# Substitutions in a minibinder against a PaiB family regulator

The starting design was a 68-residue minibinder with three helices, set against a PaiB family negative transcriptional regulator from Fulvimarina manganoxydans. All structures and binding outcomes described here were predicted by computer, and none was measured.

Target sequence: MYAPPLSRWSDRDELVEAIARLRFATLVTHIDGRYFASPVPMVVRRDGDEVFLETHLARANPHSAIFMGSEAGGAKPSLAIFQGPDAYISPSYYPSKAEHGKVVPTWTYTAVQAEGPVSALSDRKTLLAHLGALTDANEANRERPWSVSDAPADFIDKLTRSIVGLSMHVTRLDGAQKLNQHKPDVDRAGAMTHLSGSTRPGEAAVSELMSEVERLRGQL

Starting design: MSKEEKELEELMKKLSELFNKYVEKMGVGSRASSKTVERIYELAAKEAGVDVKEAEILVEFVLDFIAQ

Computed backbone of the complex, before any changes:
């Protein structure tokens, strides 16, 4: 993923944590001149210094057919796109507009991309462990977490036959945070203030990210 | 395109390239401090032979509108 140097987000541990917070990706595989893209939840699995991203597809999804037999070799390179919050920034948010008028609109955004070979999970025990890990990661903050074991075992067994579990071995991890870091202090404050009052969830989330970056920049 | 417009386009390209060069040289990214960003503008402006305020305006325009 291209990012201008000032927007580049490169810390591996921060990027893995961002993936865990974002949780949802578009998985892309290119094969034989064709693109397959599936929106999927993903869960992080670590093995020493290695990072894996796990998901599953319905067997009815043609994208799943790409990975048939890949557990024995022939993993397929794929891209997982984790799109974070984004917001349009009006020049009207900037005090510099009133001062000299030499301001233009832009988009602010965050994104993380993971690349690596993807293969099917080899057996039902591994697939069930994946479903448990994905569920537990998404239930962790609930007062009464739901667990896969709360469902009837025969029902779960039937569901596991309808899906293909997938694991990406992450070999490349890239991030971008374009959050007005190149703007003067007054214009960043103006943008943050306007976005913080927004009822649009993406705009409010960008304001929170800008605020976090300002706090960290003040510590540096 | 007028001569003035072509000269401005070349200056914007040069300044944005210098800005990005100094970001890389300082080993910074999306977490760069405001002080570091100000220093980068000063270095790019000095090398390009322009006022720092002009460098800020032109690089901001490039990064906001062109380099997306």

The binder's first helix lay against target Pro5 and Leu6. In the following loop, binder Ser30 paired its backbone with target Leu6 and Arg8, and binder Arg31 formed a salt bridge with target Glu14. The second helix reached target Arg188 and Arg217, while the third ran along target Val104, Thr106, His182 and Lys183.

Each variant was built on the best design so far and compared with it. Substituted residues always belong to the binder.

## Leu for Val23, Asp for Ser30, Lys for Arg31, Asn for Phe61

With leucine in place of Val23, aspartate in place of Ser30, lysine in place of Arg31 and asparagine in place of Phe61, predicted binding was far weaker. No reliable pose emerged. Ser30 had hydrogen bonded to target Gln177 and the Arg8 backbone, a setting that may not accommodate a charge, but any of the substitutions could have contributed.

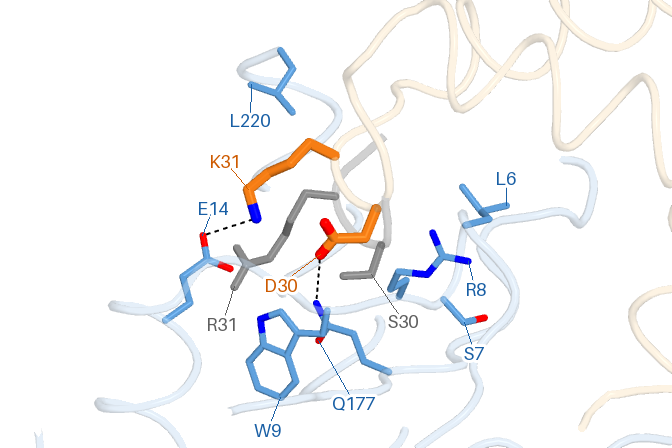
Asp30 and Lys31 near target Arg8, Glu14 and Gln177, with old side chains gray, new ones orange and target residues blue. Dashes in these pictures mark polar contacts in a single prediction; some don't hold up in repeat predictions, and the text doesn't count them.

## Leu for Val23, Arg for Glu24, His for Arg31, Ser for Ala67

The calculation strongly disfavored leucine in place of Val23, arginine in place of Glu24, histidine in place of Arg31 and serine in place of Ala67. The binder's placement became uncertain. Histidine, short and mostly neutral, would be a poor replacement in the salt bridge to target Glu14.

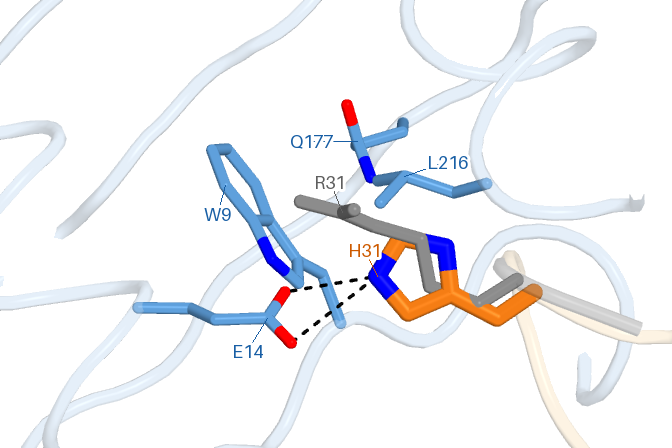
Histidine in place of Arg31, with target Trp9, Glu14 and Leu216.

## Asn for Glu24, Glu for Ser33, Phe for Leu63, Glu for Asp64

Asparagine in place of Glu24, glutamate in place of Ser33, phenylalanine in place of Leu63 and glutamate in place of Asp64 were together predicted to destabilize the complex. The model was too uncertain to show new contacts. Asp64 had bonded to target His182 and Lys183, and glutamate, though equally charged, may be too long for that arrangement.

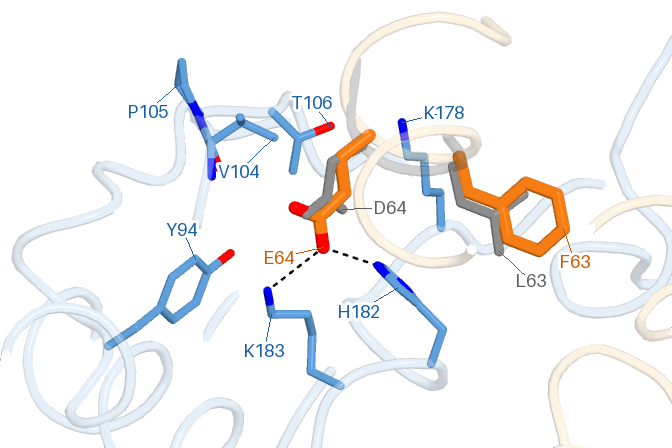
Glu64 and Phe63 beside target Thr106, His182 and Lys183.

## Ala for Ser33, Tyr for Glu60

Alanine in place of Ser33 with tyrosine in place of Glu60 gave weaker predicted binding and no dependable pose. Ser33 had only brushed the target, so the likelier cost was removing the charge that paired Glu60 with target Lys183.

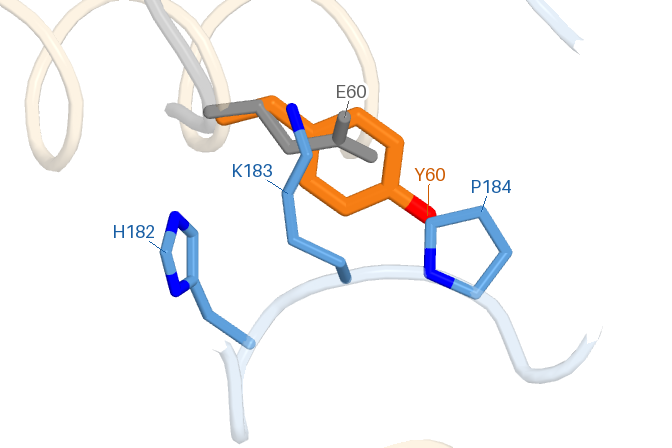
Tyrosine in place of Glu60, near target His182, Lys183 and Pro184.

## Arg for Ser30, Pro for Asp64

Arginine in place of Ser30 and proline in place of Asp64 were heavily disfavored by the calculation, which settled on no clear pose. Arginine could crowd the loop. Proline lacks both the acid that met target Lys183 and a backbone NH, and it tends to break helices.

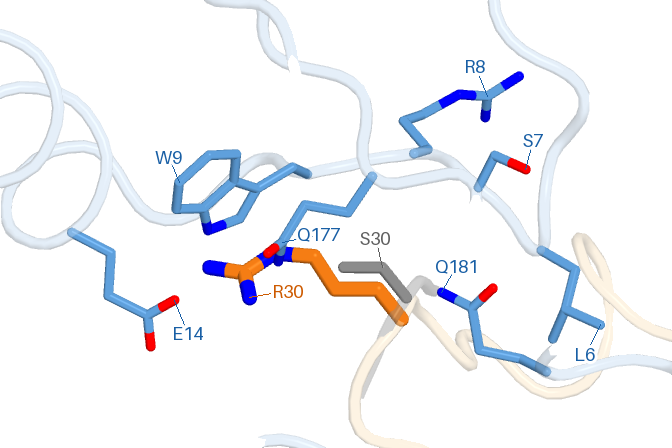
Arginine in place of Ser30, superimposed on the earlier design's pose near target Arg8 and Gln177.

## Phe for Glu24, His for Tyr41, Tyr for Leu63 and Asp64

Phenylalanine in place of Glu24, histidine in place of Tyr41 and tyrosines in place of Leu63 and Asp64 made predicted binding much weaker. The pose was unreliable. Tyr41, Leu63 and Asp64 had all contacted target His182, so this variant probably disturbed one site from several sides.

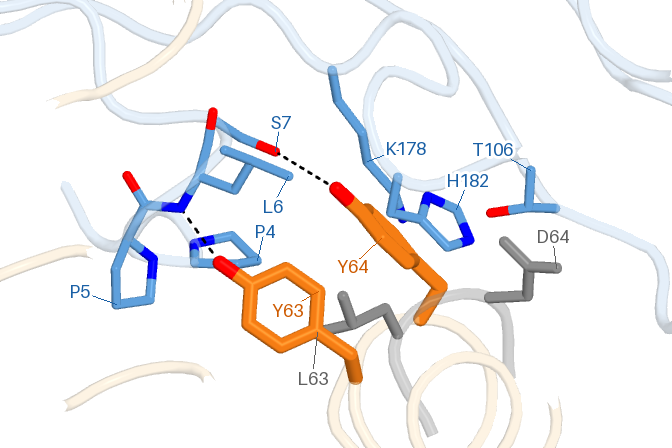
Tyr63 and Tyr64 with target Thr106, Lys178 and His182.

## Thr for Ser33

Threonine in place of Ser33 left predicted binding essentially unchanged. Both side chains only grazed target Arg217, so the extra methyl group apparently had little to do.

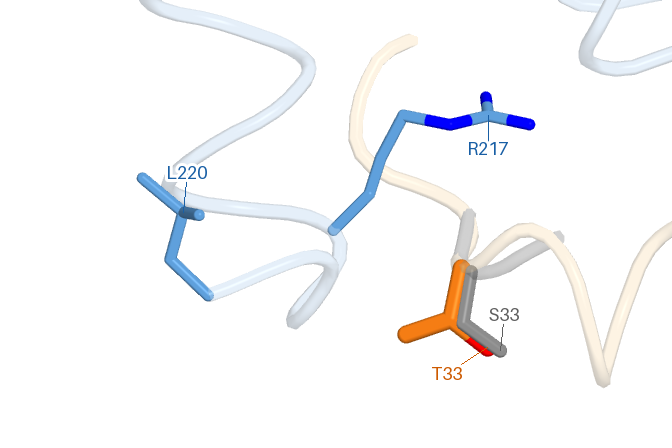
Threonine in place of Ser33, beside target Arg217 and Leu220.

## Val for Phe19, Gly for Ser30, Asn for Phe65, Leu for Gln68

Valine in place of Phe19, glycine in place of Ser30, asparagine in place of Phe65 and leucine in place of Gln68 were predicted to destabilize the complex greatly. No trustworthy pose remained. Valine offers less surface than the ring that had rested on target Leu6, and glycine removes the serine hydroxyl while loosening the loop.

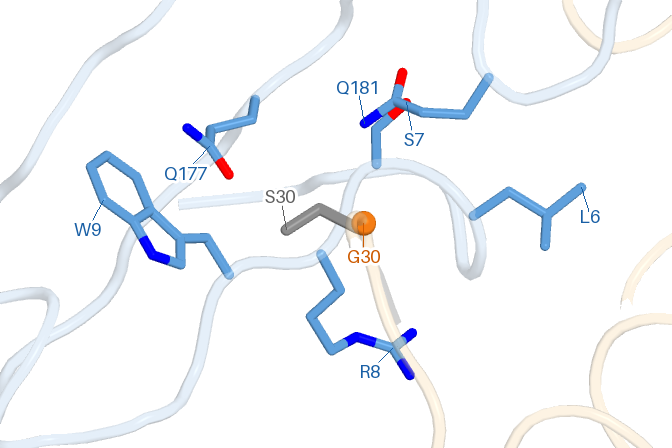
Glycine in place of Ser30, near target Leu6, Arg8 and Gln177.

## Gln for Arg31, Val for Glu60

With glutamine in place of Arg31 and valine in place of Glu60, predicted binding fell sharply and the binder could not be placed with confidence. Neither neutral residue can form a salt bridge, which suggests that the pairing with target Glu14, Lys183 or both mattered.

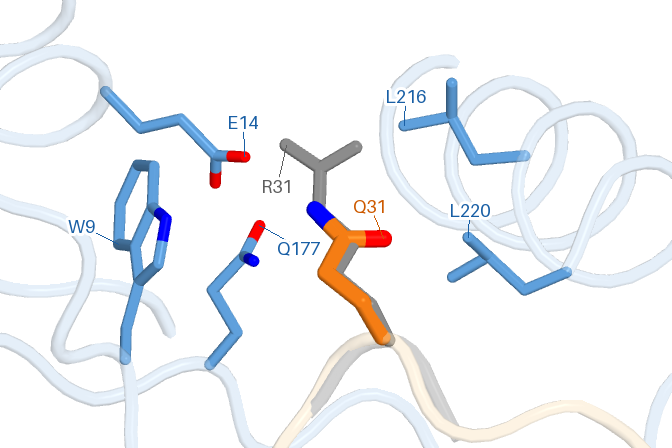
Glutamine in place of Arg31, with target Trp9 and Glu14.

## Met for Glu60, Pro for Phe61

Methionine in place of Glu60 and proline in place of Phe61 were strongly disfavored by the calculation. Again the pose was unresolved. The partner for target Lys183 was gone, and proline may have kinked the third helix.

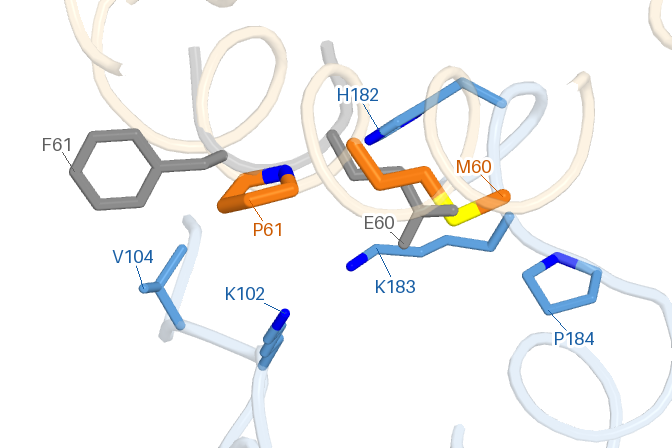
Met60 and Pro61 near target Val104, His182 and Lys183.

## Arg for Ser34, Gln for Glu56

Arginine in place of Ser34 and glutamine in place of Glu56 made predicted binding stronger. Ser34, in the second helix, had hydrogen bonded to target Arg188 and Arg217. Arginine instead formed a salt bridge with target Asp185, despite the like charge of target Arg188 nearby. Gln56 lightly touched target His182, Lys183 and Pro184, while binder Val37 lost its packing on target Leu6. The new salt bridge plausibly helped, though it was not isolated. Both substitutions were carried forward.

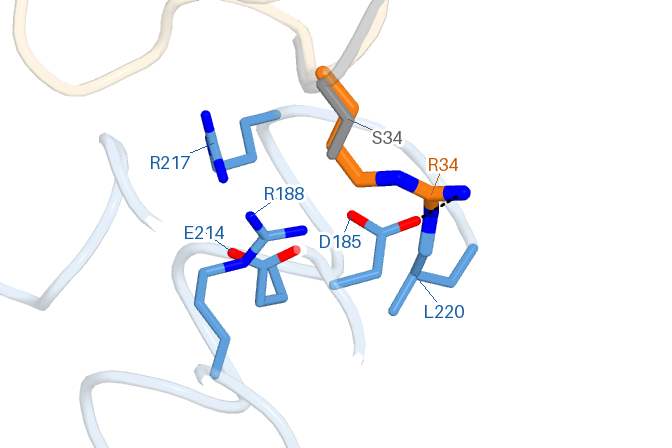
Arginine in place of Ser34, among target Asp185, Arg188, Glu214 and Arg217.

## Lys for Glu38

Lysine in place of Glu38 was predicted to stabilize the complex and was kept. Neither residue held a steady target contact in this comparison, so the benefit seems indirect. Binder Arg34, one helical turn away, now engaged the side chain and backbone of target Glu214, and binder Val37 regained target Leu6. Reversing the charge may also have suited the neighborhood, since Glu38 had sat close to target Asp185 in the starting design.

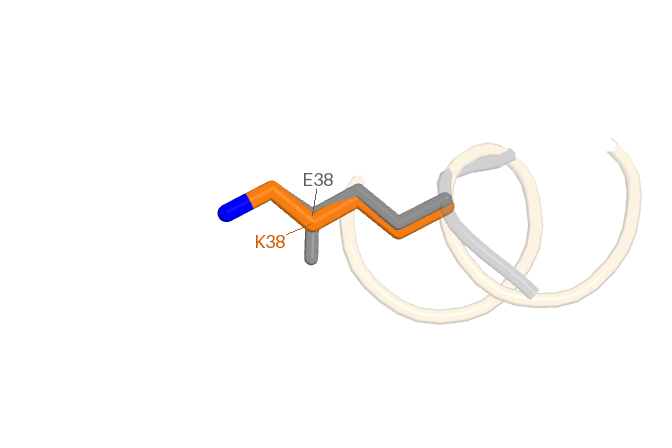
Lysine in place of Glu38, with no target residue close enough to draw.

## Asn for Arg34, Leu for Phe65

Predicted binding was far weaker with asparagine in place of Arg34 and leucine in place of Phe65. Asn34 hydrogen bonded to target Arg188, Glu214 and Arg217 but could not keep the salt bridge. Leu65 lost the packing that Phe65 had by then made on target Val104. Either loss may have counted.

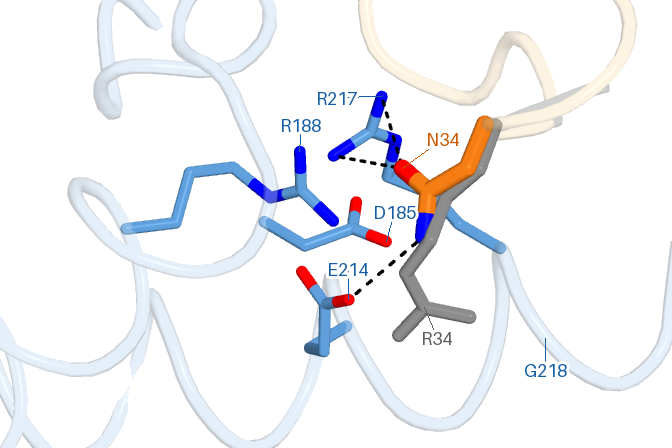
Asparagine in place of Arg34, near target Arg188, Glu214 and Arg217.

## Met for Arg34

Methionine in place of Arg34, on its own, was disfavored by the calculation. It packed against target Arg188, Glu214 and Arg217 without arginine's salt bridge or hydrogen bond. In this charged patch, a long nonpolar side chain apparently could not make up for those bonds.

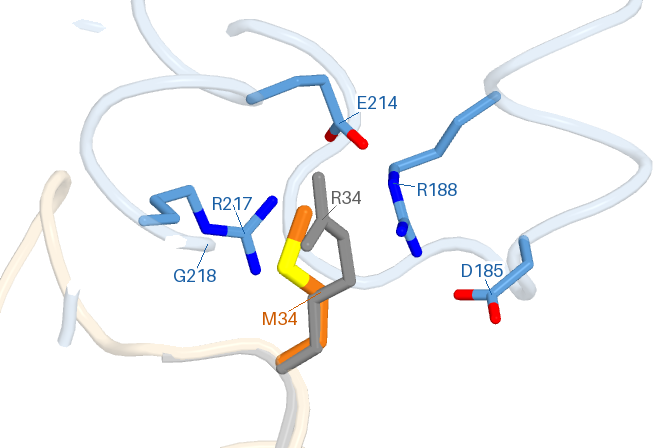
Methionine in place of Arg34, near target Arg188, Glu214 and Arg217.

## Lys for Glu10

Lysine in place of Glu10 made no appreciable difference to predicted binding. This first-helix position had no lasting target contact with either charge.

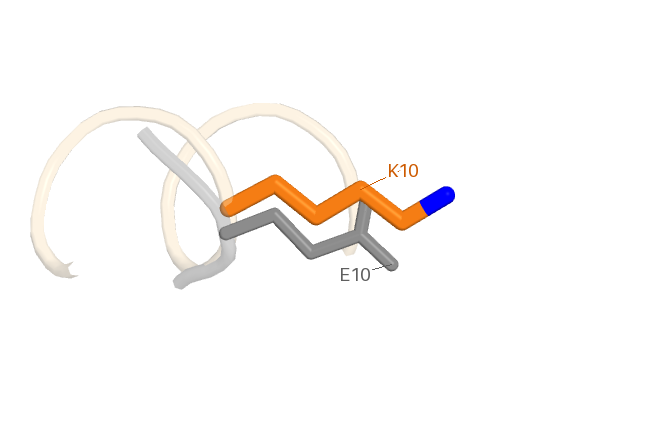
Lysine in place of Glu10, with no target residue in drawing range.

## Met for Glu9

The calculation was indifferent to methionine in place of Glu9. Neither side chain engaged the target, and the substitution was not adopted at this step.

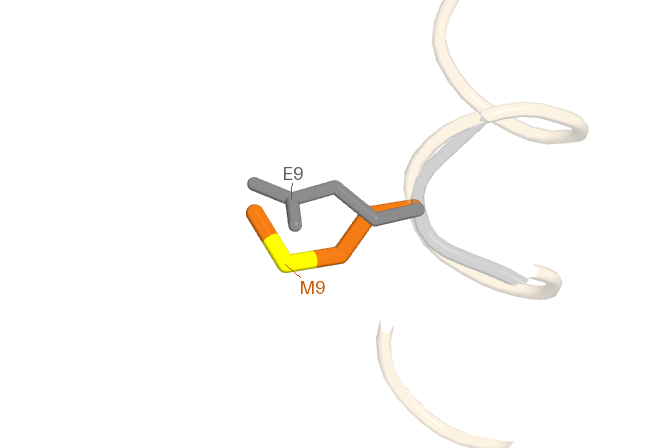
Methionine in place of Glu9, with no target residue near enough to show.

## Met for Glu9, Asp for Asn20, Ser for Phe61, Lys for Ala67

Methionine in place of Glu9, aspartate in place of Asn20, serine in place of Phe61 and lysine in place of Ala67 were favored by the calculation, and all were carried forward. Asp20 packed on target Pro5 as asparagine had. Ser61 gave up the ring's packing on target Val104, and Lys67 only skimmed target Tyr2, Pro4 and Lys178. These contacts do not explain the gain. Met9 had been neutral alone, which points to the other substitutions without separating them.

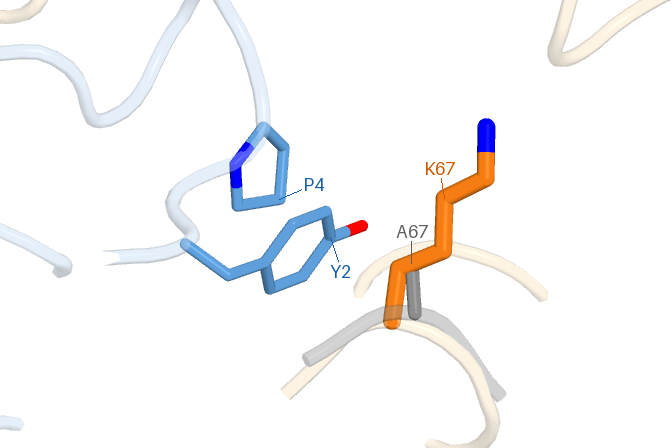
Lysine in place of Ala67, beside target Tyr2 and Pro4.

## Gln for Ser30, Ile for Gln56

Glutamine in place of Ser30 with isoleucine in place of Gln56 weakened predicted binding. Gln30 kept the backbone pairing and added packing on target Arg8, Trp9 and Gln177, but lost serine's side-chain hydrogen bond to the Arg8 backbone. Ile56 made no steady contact, and binder Glu60 stopped packing on target Pro184. The added packing apparently did not offset these losses.

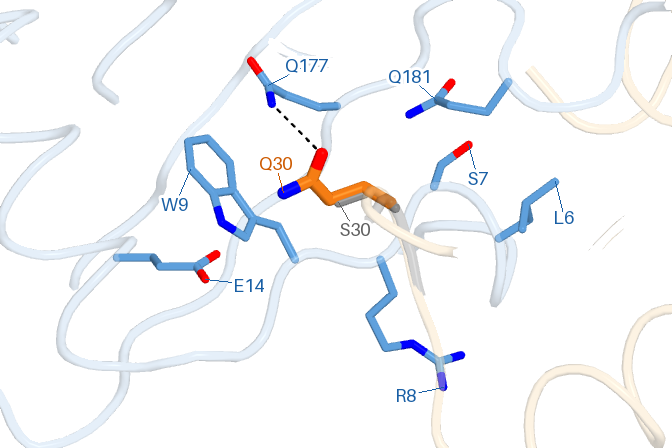
Glutamine in place of Ser30, among target Arg8, Trp9 and Gln177.

## The final design and what the target wants

The best design overall carried Met9, Asp20, Arg34, Lys38, Gln56, Ser61 and Lys67. Its predicted binding was far stronger than the starting design's, and its interface was modelled with confidence.

Final design: MSKEEKELMELMKKLSELFDKYVEKMGVGSRASRKTVKRIYELAAKEAGVDVKEAQILVESVLDFIKQ

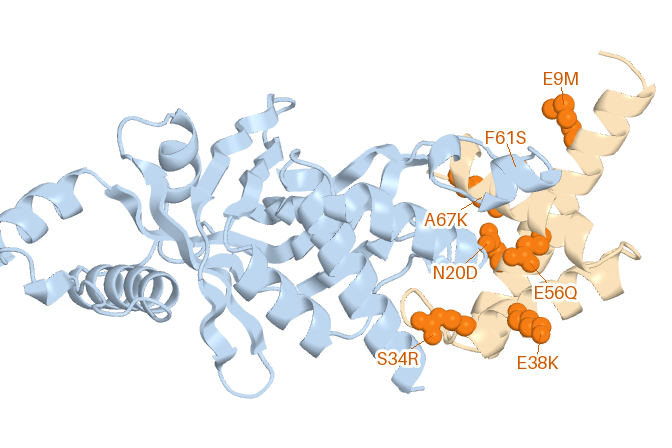
The whole final complex, target pale blue and binder pale orange, with side chains that differ from the start as orange spheres.

The predictions favor a binder that covers target Pro5 and Leu6 with nonpolar side chains, here Phe19, Val23 and Val37, and follows the adjacent backbone with a small hydroxyl-bearing residue at position 30. They favor complementary charges: binder Arg31 for target Glu14, Arg34 for target Glu214, and Glu60 and Asp64 for target Lys183. Binder Tyr41 and Leu63 support target His182, and Phe65 covers target Val104, whereas position 61 can do without a ring.

The clearest single-substitution evidence favors arginine over methionine at 34 and lysine over glutamate at 38, while positions 9, 10 and 33 tolerated the changes tried singly. The calculations argue against neutralizing the salt bridges, replacing Ser30 or putting proline in the third helix, although those cautions rest largely on variants with several substitutions.